# Mutating a nanobody against ferrous iron transport protein A

The target was ferrous iron transport protein A.

Target sequence: MREYITLAELPAGKRARIIGIHGGHRARLRLYSMGIREGIEIKKLSGLFHRGPSIIEVGNAQIAIGFGIARRILVEVLE

Starting nanobody, numbered sequentially rather than by an antibody scheme: QVQLVESGGGVVQTGDSLMLSCTVSGHTSGITYAGWFRQTPRKQREFVAAIKRSGSTTIYGNSVKGRFTVSRDNAKNMVYLRMNSLKPEDTAVYFCAVLVPLGGTSDDDVERVYWGQGTQVTVSS

In silico complex, binder last:
Amino acid sequence: MREYITLAELPAGKRARIIGIHGGHRARLRLYSMGIREGIEIKKLSGLFHRGPSIIEVGNAQIAIGFGIARRILVEVLE
Amino acid sequence: QVQLVESGGGVVQTGDSLMLSCTVSGHTSGITYAGWFRQTPRKQREFVAAIKRSGSTTIYGNSVKGRFTVSRDNAKNMVYLRMNSLKPEDTAVYFCAVLVPLGGTSDDDVERVYWGQGTQVTVSS
């Protein structure tokens, strides 16, 4: 049995692989246009505050993902 | 698109105050939040304070609440952090940051983070 957590729940400093992106079509397309999709590896740099954006690193870019989207992105923690 | 330059860091003593400034340039009209993070070696970047573009809403990390004040001057594209009652634990590189949405204006949006180069604050005991 695989256990996944949401990007919103991922602790700062952890690396993870995106397993699923669940949410509205527009949000998914926006993430895809940035190379954020199932199978890629990300690192969580910070959550700004309770129920705030999640800041992640993807390649050389830092992206803030709003809580509404982040709570619907499933990840597998890598370390 | 957006460039940030911090200034005002330095060496101070426990109990001192210090004000950091951040000049924001480029396409600034889309900024939703501006704020400050800090980082020590071997630790993750820690949230310090943020202020919304509109209104006076401010948000502080627990370790600085009551001692630090974030503010901004939109006409000058400046973001400030006043740090009072400084402690050795406040020693860090302080980064200015802004969030710029790629589209939309809700929590269903993705935002690009722009960072400054950082300014060192060292608090001696």

Every structure and outcome here was computed, and none was measured by experiment.

## 1. Y33→F and D107→R

Were the binder to take on Y33→F in CDR1 and D107→R in CDR3, the predicted result would be essentially no change in binding. Y33 had rested against the target's F49, which phenylalanine only grazed. D107 had made a backbone hydrogen bond with the target's G68, while arginine found no lasting partner. Neither contact seemed essential, and the starting design remained our reference.

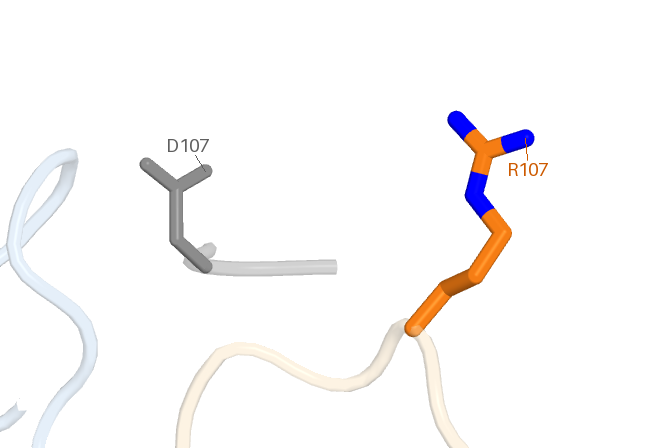
D107→R, with the old binder laid onto the new pose, in the close-up colours of gray for the old side chain, orange for the new and blue for the target, though here no target residue is near enough to be drawn. In every panel, a dashed line is a polar contact in that particular model; the description keeps to bonds found in a majority of the models.

## 2. E111→Y

For predicted binding to the target, E111→Y in CDR3 was strongly beneficial. Both residues made a backbone hydrogen bond with A64, on a strand of the target, but tyrosine also lay against that alanine. Elsewhere, the binder's L99 reached the target's L48, and the binder's D107 lost its bond to the target's G68. An aromatic ring probably suited this nonpolar surface better than a carboxylate, which is costly to shield from water. This variant became the reference.

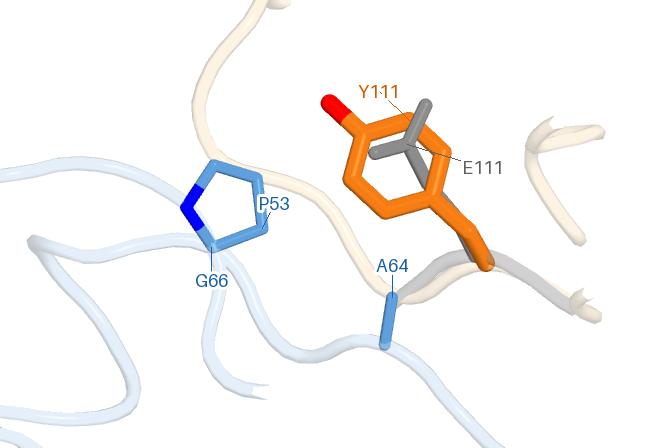
E111→Y beside target residues P53, A64 and G66.

## 3. L99→R and Y111→H

The combined L99→R and Y111→H change in CDR3 was predicted to hurt binding severely. L99 had nestled among the target's L48, P53 and A64, with Y111 also covering A64. The mutated binder could not be placed reliably, so we had no new contacts to inspect. A charge driven into that hydrophobic cluster was a plausible cause, but histidine may have contributed. We kept the reference.

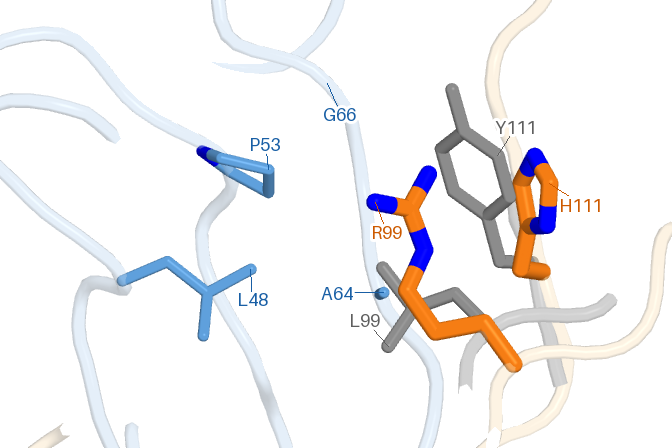
L99→R and Y111→H with target residues L48, P53, A64 and G66.

## 4. V110→E

Had the binder taken on V110→E in CDR3, the predicted result would have been a large loss of binding. Valine had touched L31 on a target helix. Glutamate kept that contact, reached the target's R30 and M34, and formed a salt bridge with R30, while the binder's V113 slipped off the target's Q62.

So why did a new salt bridge not pay? Probably because partly burying a charge beside leucine and methionine cost more than the pairing returned. Valine stayed.

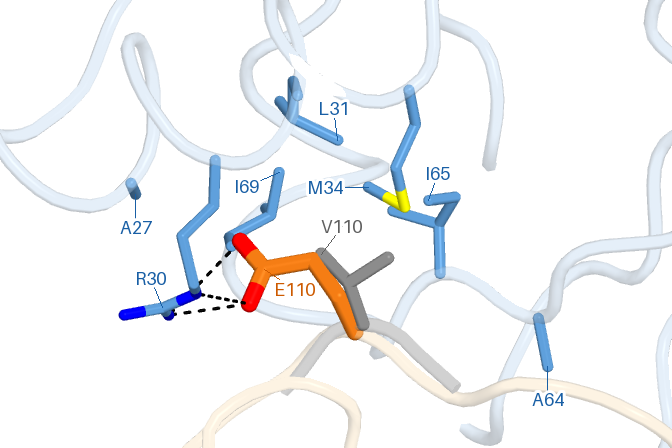
V110→E among target residues including R30, L31, M34 and I65.

## 5. I59→R

For binding to the target, I59→R in CDR2 was predicted to be beneficial. Isoleucine had contacted only the target's F49. Arginine lay along both L48 and F49 and hydrogen-bonded to the target backbone at G47 and L48. Its long stem can cover nonpolar groups while its tip donates to backbone carbonyls, which likely explained the gain.

The binder's A50 also met the target's L48 and F49, and its Q44 bonded to the target's K43, although its W115 left the target's I55. This became the reference.

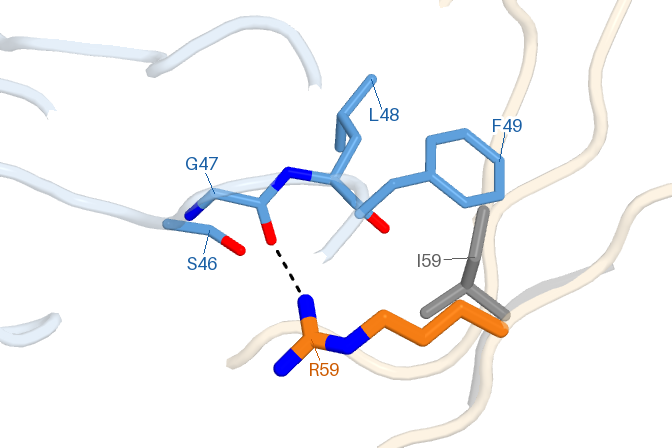
I59→R with target residues S46, G47, L48 and F49, the old binder laid onto the new pose.

## 6. T105→D

The T105→D change in CDR3 was neutral for predicted binding. Neither threonine nor aspartate held a persistent contact with the target, so the added charge presumably stayed in water. The reference was unchanged.

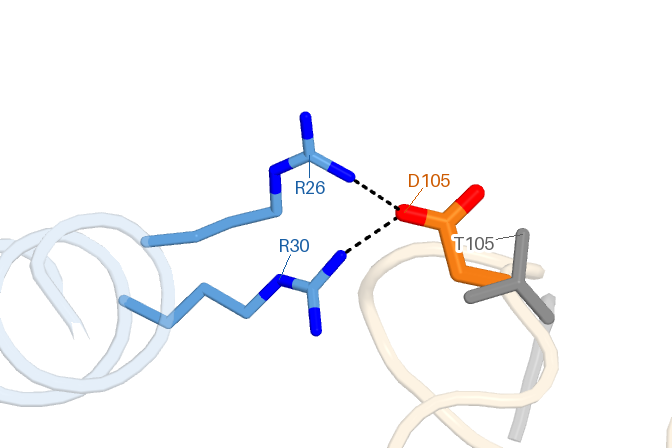
T105→D with target residues R26 and R30.

## 7. K52→R

Were the binder given K52→R in CDR2, we would expect no real change in binding. Lysine and arginine both leaned against the target's F49. Each offers a long stem and a positive tip, and the ring apparently accepted either. We kept lysine.

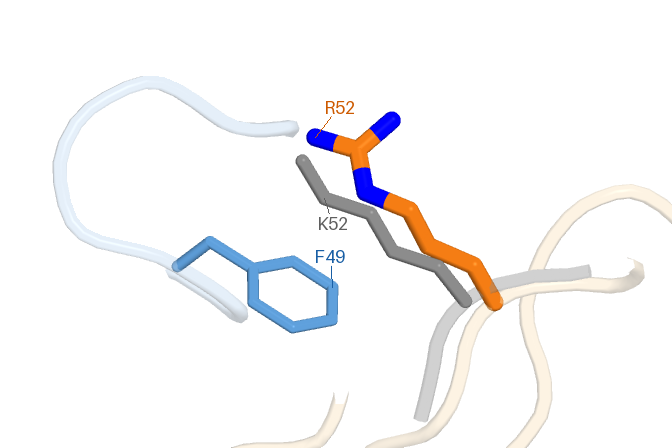
K52→R beside the target's F49.

## 8. R59→V and L102→F

For modelled binding, R59→V in CDR2 with L102→F in CDR3 was detrimental. Valine still touched the target's F49 but gave up arginine's contact with L48 and its hydrogen bonds to the G47 and L48 backbone. The binder's A50 lost its contacts with L48 and F49 too. Phenylalanine at 102 kept leucine's contact with the target's M34 and added R30.

Given variant 5, losing the arginine was the likelier cause, though the pair did not isolate it. Neither mutation was retained.

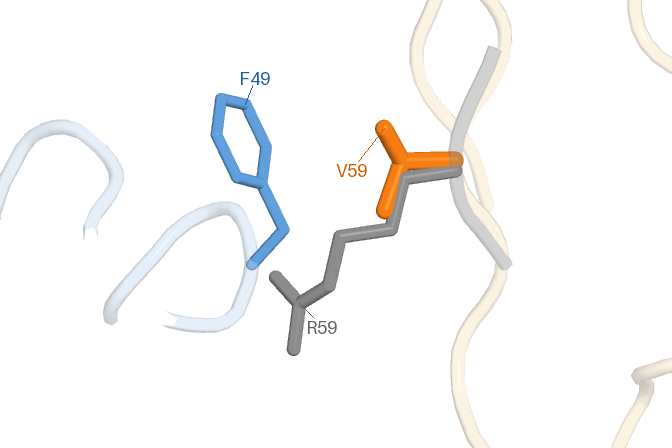
R59→V beside the target's F49, the old binder laid onto the new pose.

## 9. T57→I

The T57→I change in CDR2 was computed to be neutral for binding. Both of these branched side chains touched the target's F49, and replacing the hydroxyl with more hydrocarbon brought no new partner. The reference stood.

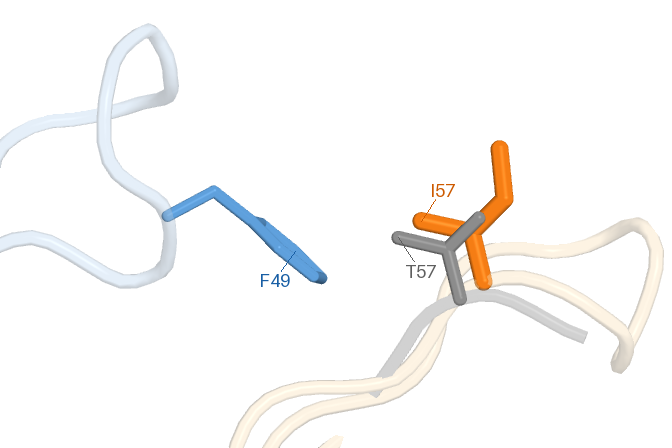
T57→I beside the target's F49.

## 10. D109→V and Y111→L

With D109→V and Y111→L in CDR3, the predicted result was about the same binding. Valine lost aspartate's salt bridge with the target's R30 but preserved the backbone hydrogen bond to G66. Leucine did what tyrosine had done in the reference, covering the target's P53 and A64 and bonding to the A64 backbone. Nearby, the binder's D107 gained backbone bonds to the target's F67 and G68.

Unless opposing effects cancelled, the salt bridge was dispensable and position 111 needed nonpolar bulk more than a ring. We stayed with the reference.

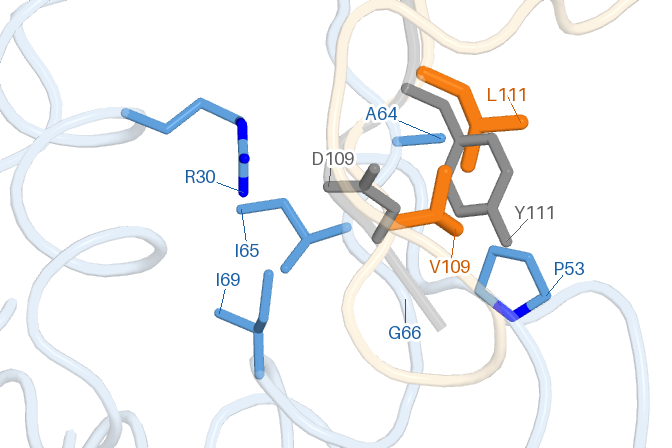
D109→V and Y111→L with target residues including R30, P53, A64 and G66.

## 11. Y33→L and Y111→T

For binding to the target, Y33→L in CDR1 with Y111→T in CDR3 was predicted to be highly detrimental. In the reference, Y33 spanned the target's L48, F49 and P53, whereas leucine merely brushed L48. Threonine at 111 held the backbone bond to the target's A64, but its side chain covered neither P53 nor A64.

Both mutations stripped contact from the same hydrophobic patch, so we could not divide the blame. Both tyrosines stayed.

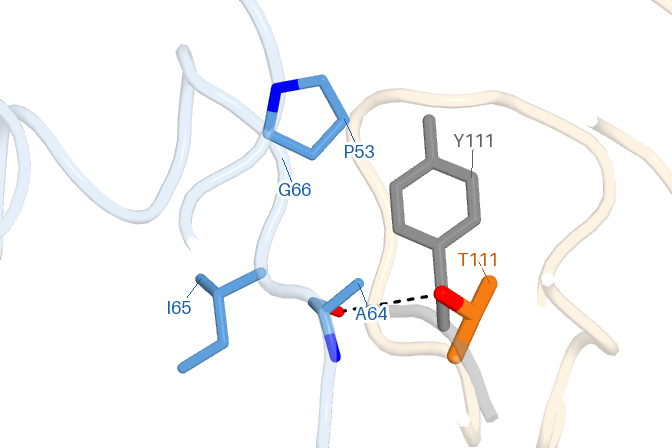
Y111→T with target residues P53, A64, I65 and G66.

## 12. G103→W and D108→L

The paired G103→W and D108→L change in CDR3 helped predicted binding. Glycine had scarcely reached the target's R30, while tryptophan lay against both R30 and M34 on the helix. D108 had hydrogen-bonded to the target backbone at F67 and G68, whereas leucine only skimmed G66. Around them, the binder's D107 gained a salt bridge with R30, its D109 met the target's I69, and its V110 shifted from the target's L31 to M34.

A broad indole suits both arginine and methionine, making tryptophan the tempting explanation, but removing the charge at 108 could also have mattered. Both mutations entered the reference.

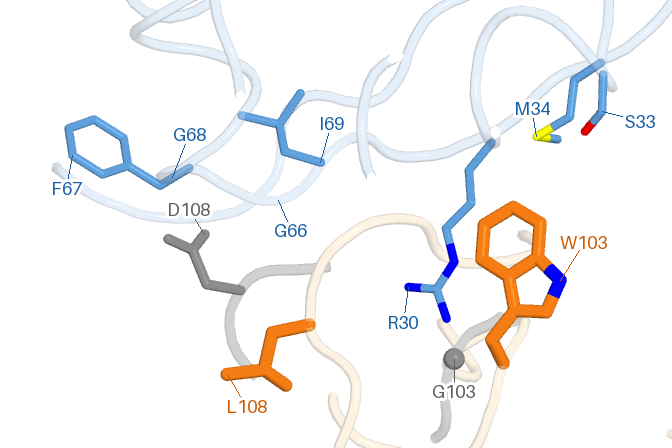
G103→W and D108→L with target residues including R30, M34, G66, F67 and G68.

## 13. W103→D and L108→H

Were the binder to adopt W103→D and L108→H in CDR3, the expected result would be a loss of binding. Aspartate traded tryptophan's coverage of the target's R30 and M34 for a salt bridge with R30, and the binder's D107 lost its own bridge to that arginine. Histidine was as peripheral as leucine, grazing the target's R26 instead of G66. The pair suggested that covering the helix was worth more than offering it another acid. We kept the reference.

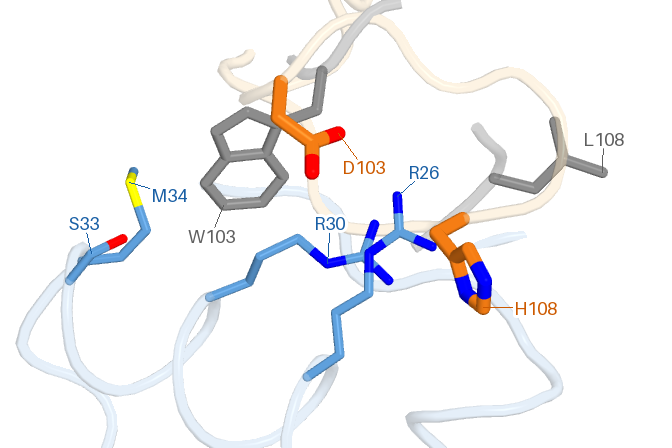
W103→D and L108→H with target residues R26, R30, S33 and M34.

## 14. D107→L and L108→Q

For predicted binding, D107→L with L108→Q in CDR3 was neutral. Leucine at 107 replaced the salt bridge to the target's R30 with a nonpolar contact on the same residue. Glutamine at 108, like leucine before it, hardly touched the target's G66. Both positions appeared tolerant, and the reference was retained.

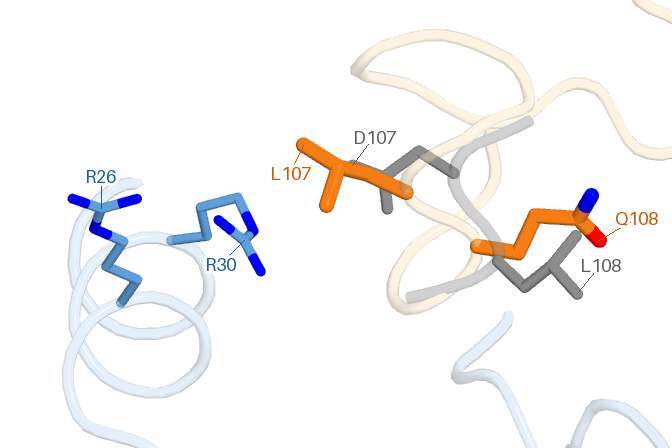
D107→L and L108→Q with target residues R26 and R30.

## 15. Y111→N

The Y111→N change in CDR3 was predicted to hurt binding badly. Asparagine kept the backbone hydrogen bond with the target's A64 but lost tyrosine's side-chain contacts with P53 and A64. Over in CDR2, T57 let go of the target's F49, and R59 lost its bonds to the target's G47 and L48.

This single mutation showed that the backbone bond was not enough. Tyrosine and leucine had covered the patch, while glutamate, threonine and asparagine had not, which pointed to a need for hydrophobic bulk. Tyrosine stayed.

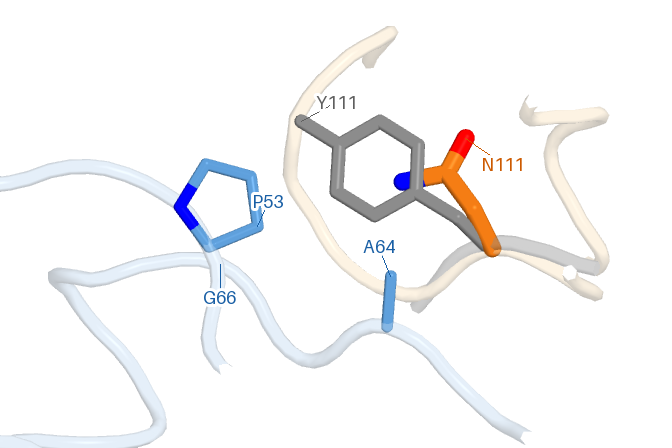
Y111→N with target residues P53, A64 and G66.

## 16. K52→R and L99→R

Had the binder carried K52→R in CDR2 and L99→R in CDR3, the predicted result would have been a severe loss of binding. K52 had touched the target's F49, and L99 its L48, P53 and A64, but the variant gave no trustworthy bound structure.

K52→R alone had been neutral on an earlier reference, and variant 3 had also carried L99→R. Arginine in the hydrophobic site at 99 was therefore the probable cause. The reference did not change.

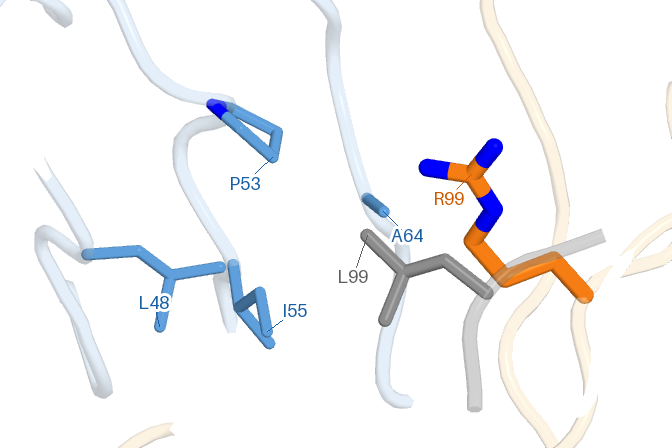
L99→R among target residues L48, P53, I55 and A64.

## 17. T58→P and W103→G

For binding to the target, T58→P in CDR2 with W103→G in CDR3 was computed to be detrimental. Threonine had made a glancing contact with the target's F49, and proline made no stable one. The binder's K52 and T57 also came away from F49. Glycine surrendered tryptophan's hold on the target's M34 and only brushed R30.

That agreed with a useful role for tryptophan, but proline may have distorted CDR2, so the loss could have come from either site. We kept the reference.

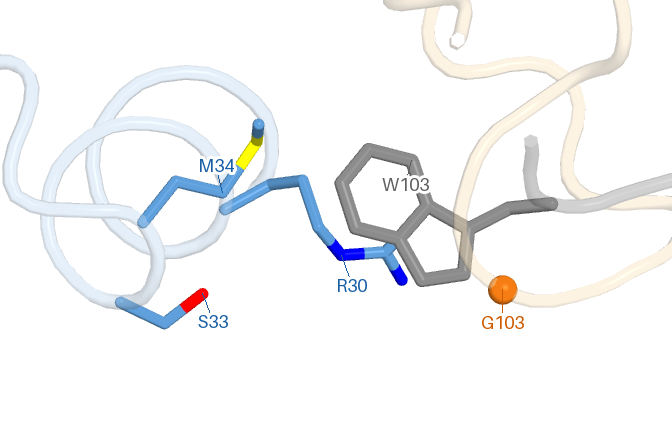
W103→G with target residues R30, S33 and M34.

## What this target wanted from a binder

The best design was variant 12, which carried I59→R, G103→W, D108→L and E111→Y. It was predicted to bind far better than the start, with a confidently modelled interface.

Final sequence: QVQLVESGGGVVQTGDSLMLSCTVSGHTSGITYAGWFRQTPRKQREFVAAIKRSGSTTRYGNSVKGRFTVSRDNAKNMVYLRMNSLKPEDTAVYFCAVLVPLWGTSDLDVYRVYWGQGTQVTVSS

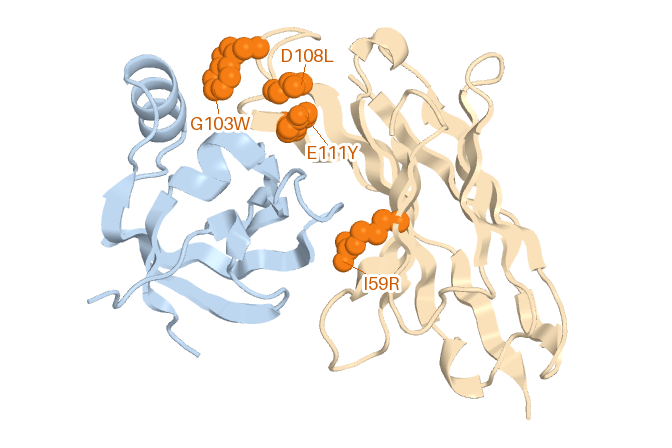
The final complex, with the target pale blue, the binder pale orange and the side chains that differ from the start as orange spheres.

Above all, the predictions favored nonpolar cover for the target's L48, F49, P53 and A64. The binder supplied it with an aromatic residue at 33, leucine at 99 and a large hydrophobic residue at 111, where tyrosine served and leucine seemed acceptable. Framework residues F37 and F47, never varied, also met the target's L48. At binder position 59, the predictions favored arginine, which could lie along the target's L48 and F49 while bonding to the backbone.

On the target helix bearing R30 and M34, they favored a broad side chain such as tryptophan at binder position 103, though it was never tested alone, and valine over glutamate at 110. Binder positions 52, 57, 105 and 107 to 109 appeared more forgiving.

What the predictions argued against was arginine at binder position 99, small polar or acidic residues at 111, and giving up hydrophobic contact to gain a salt bridge with the target's R30.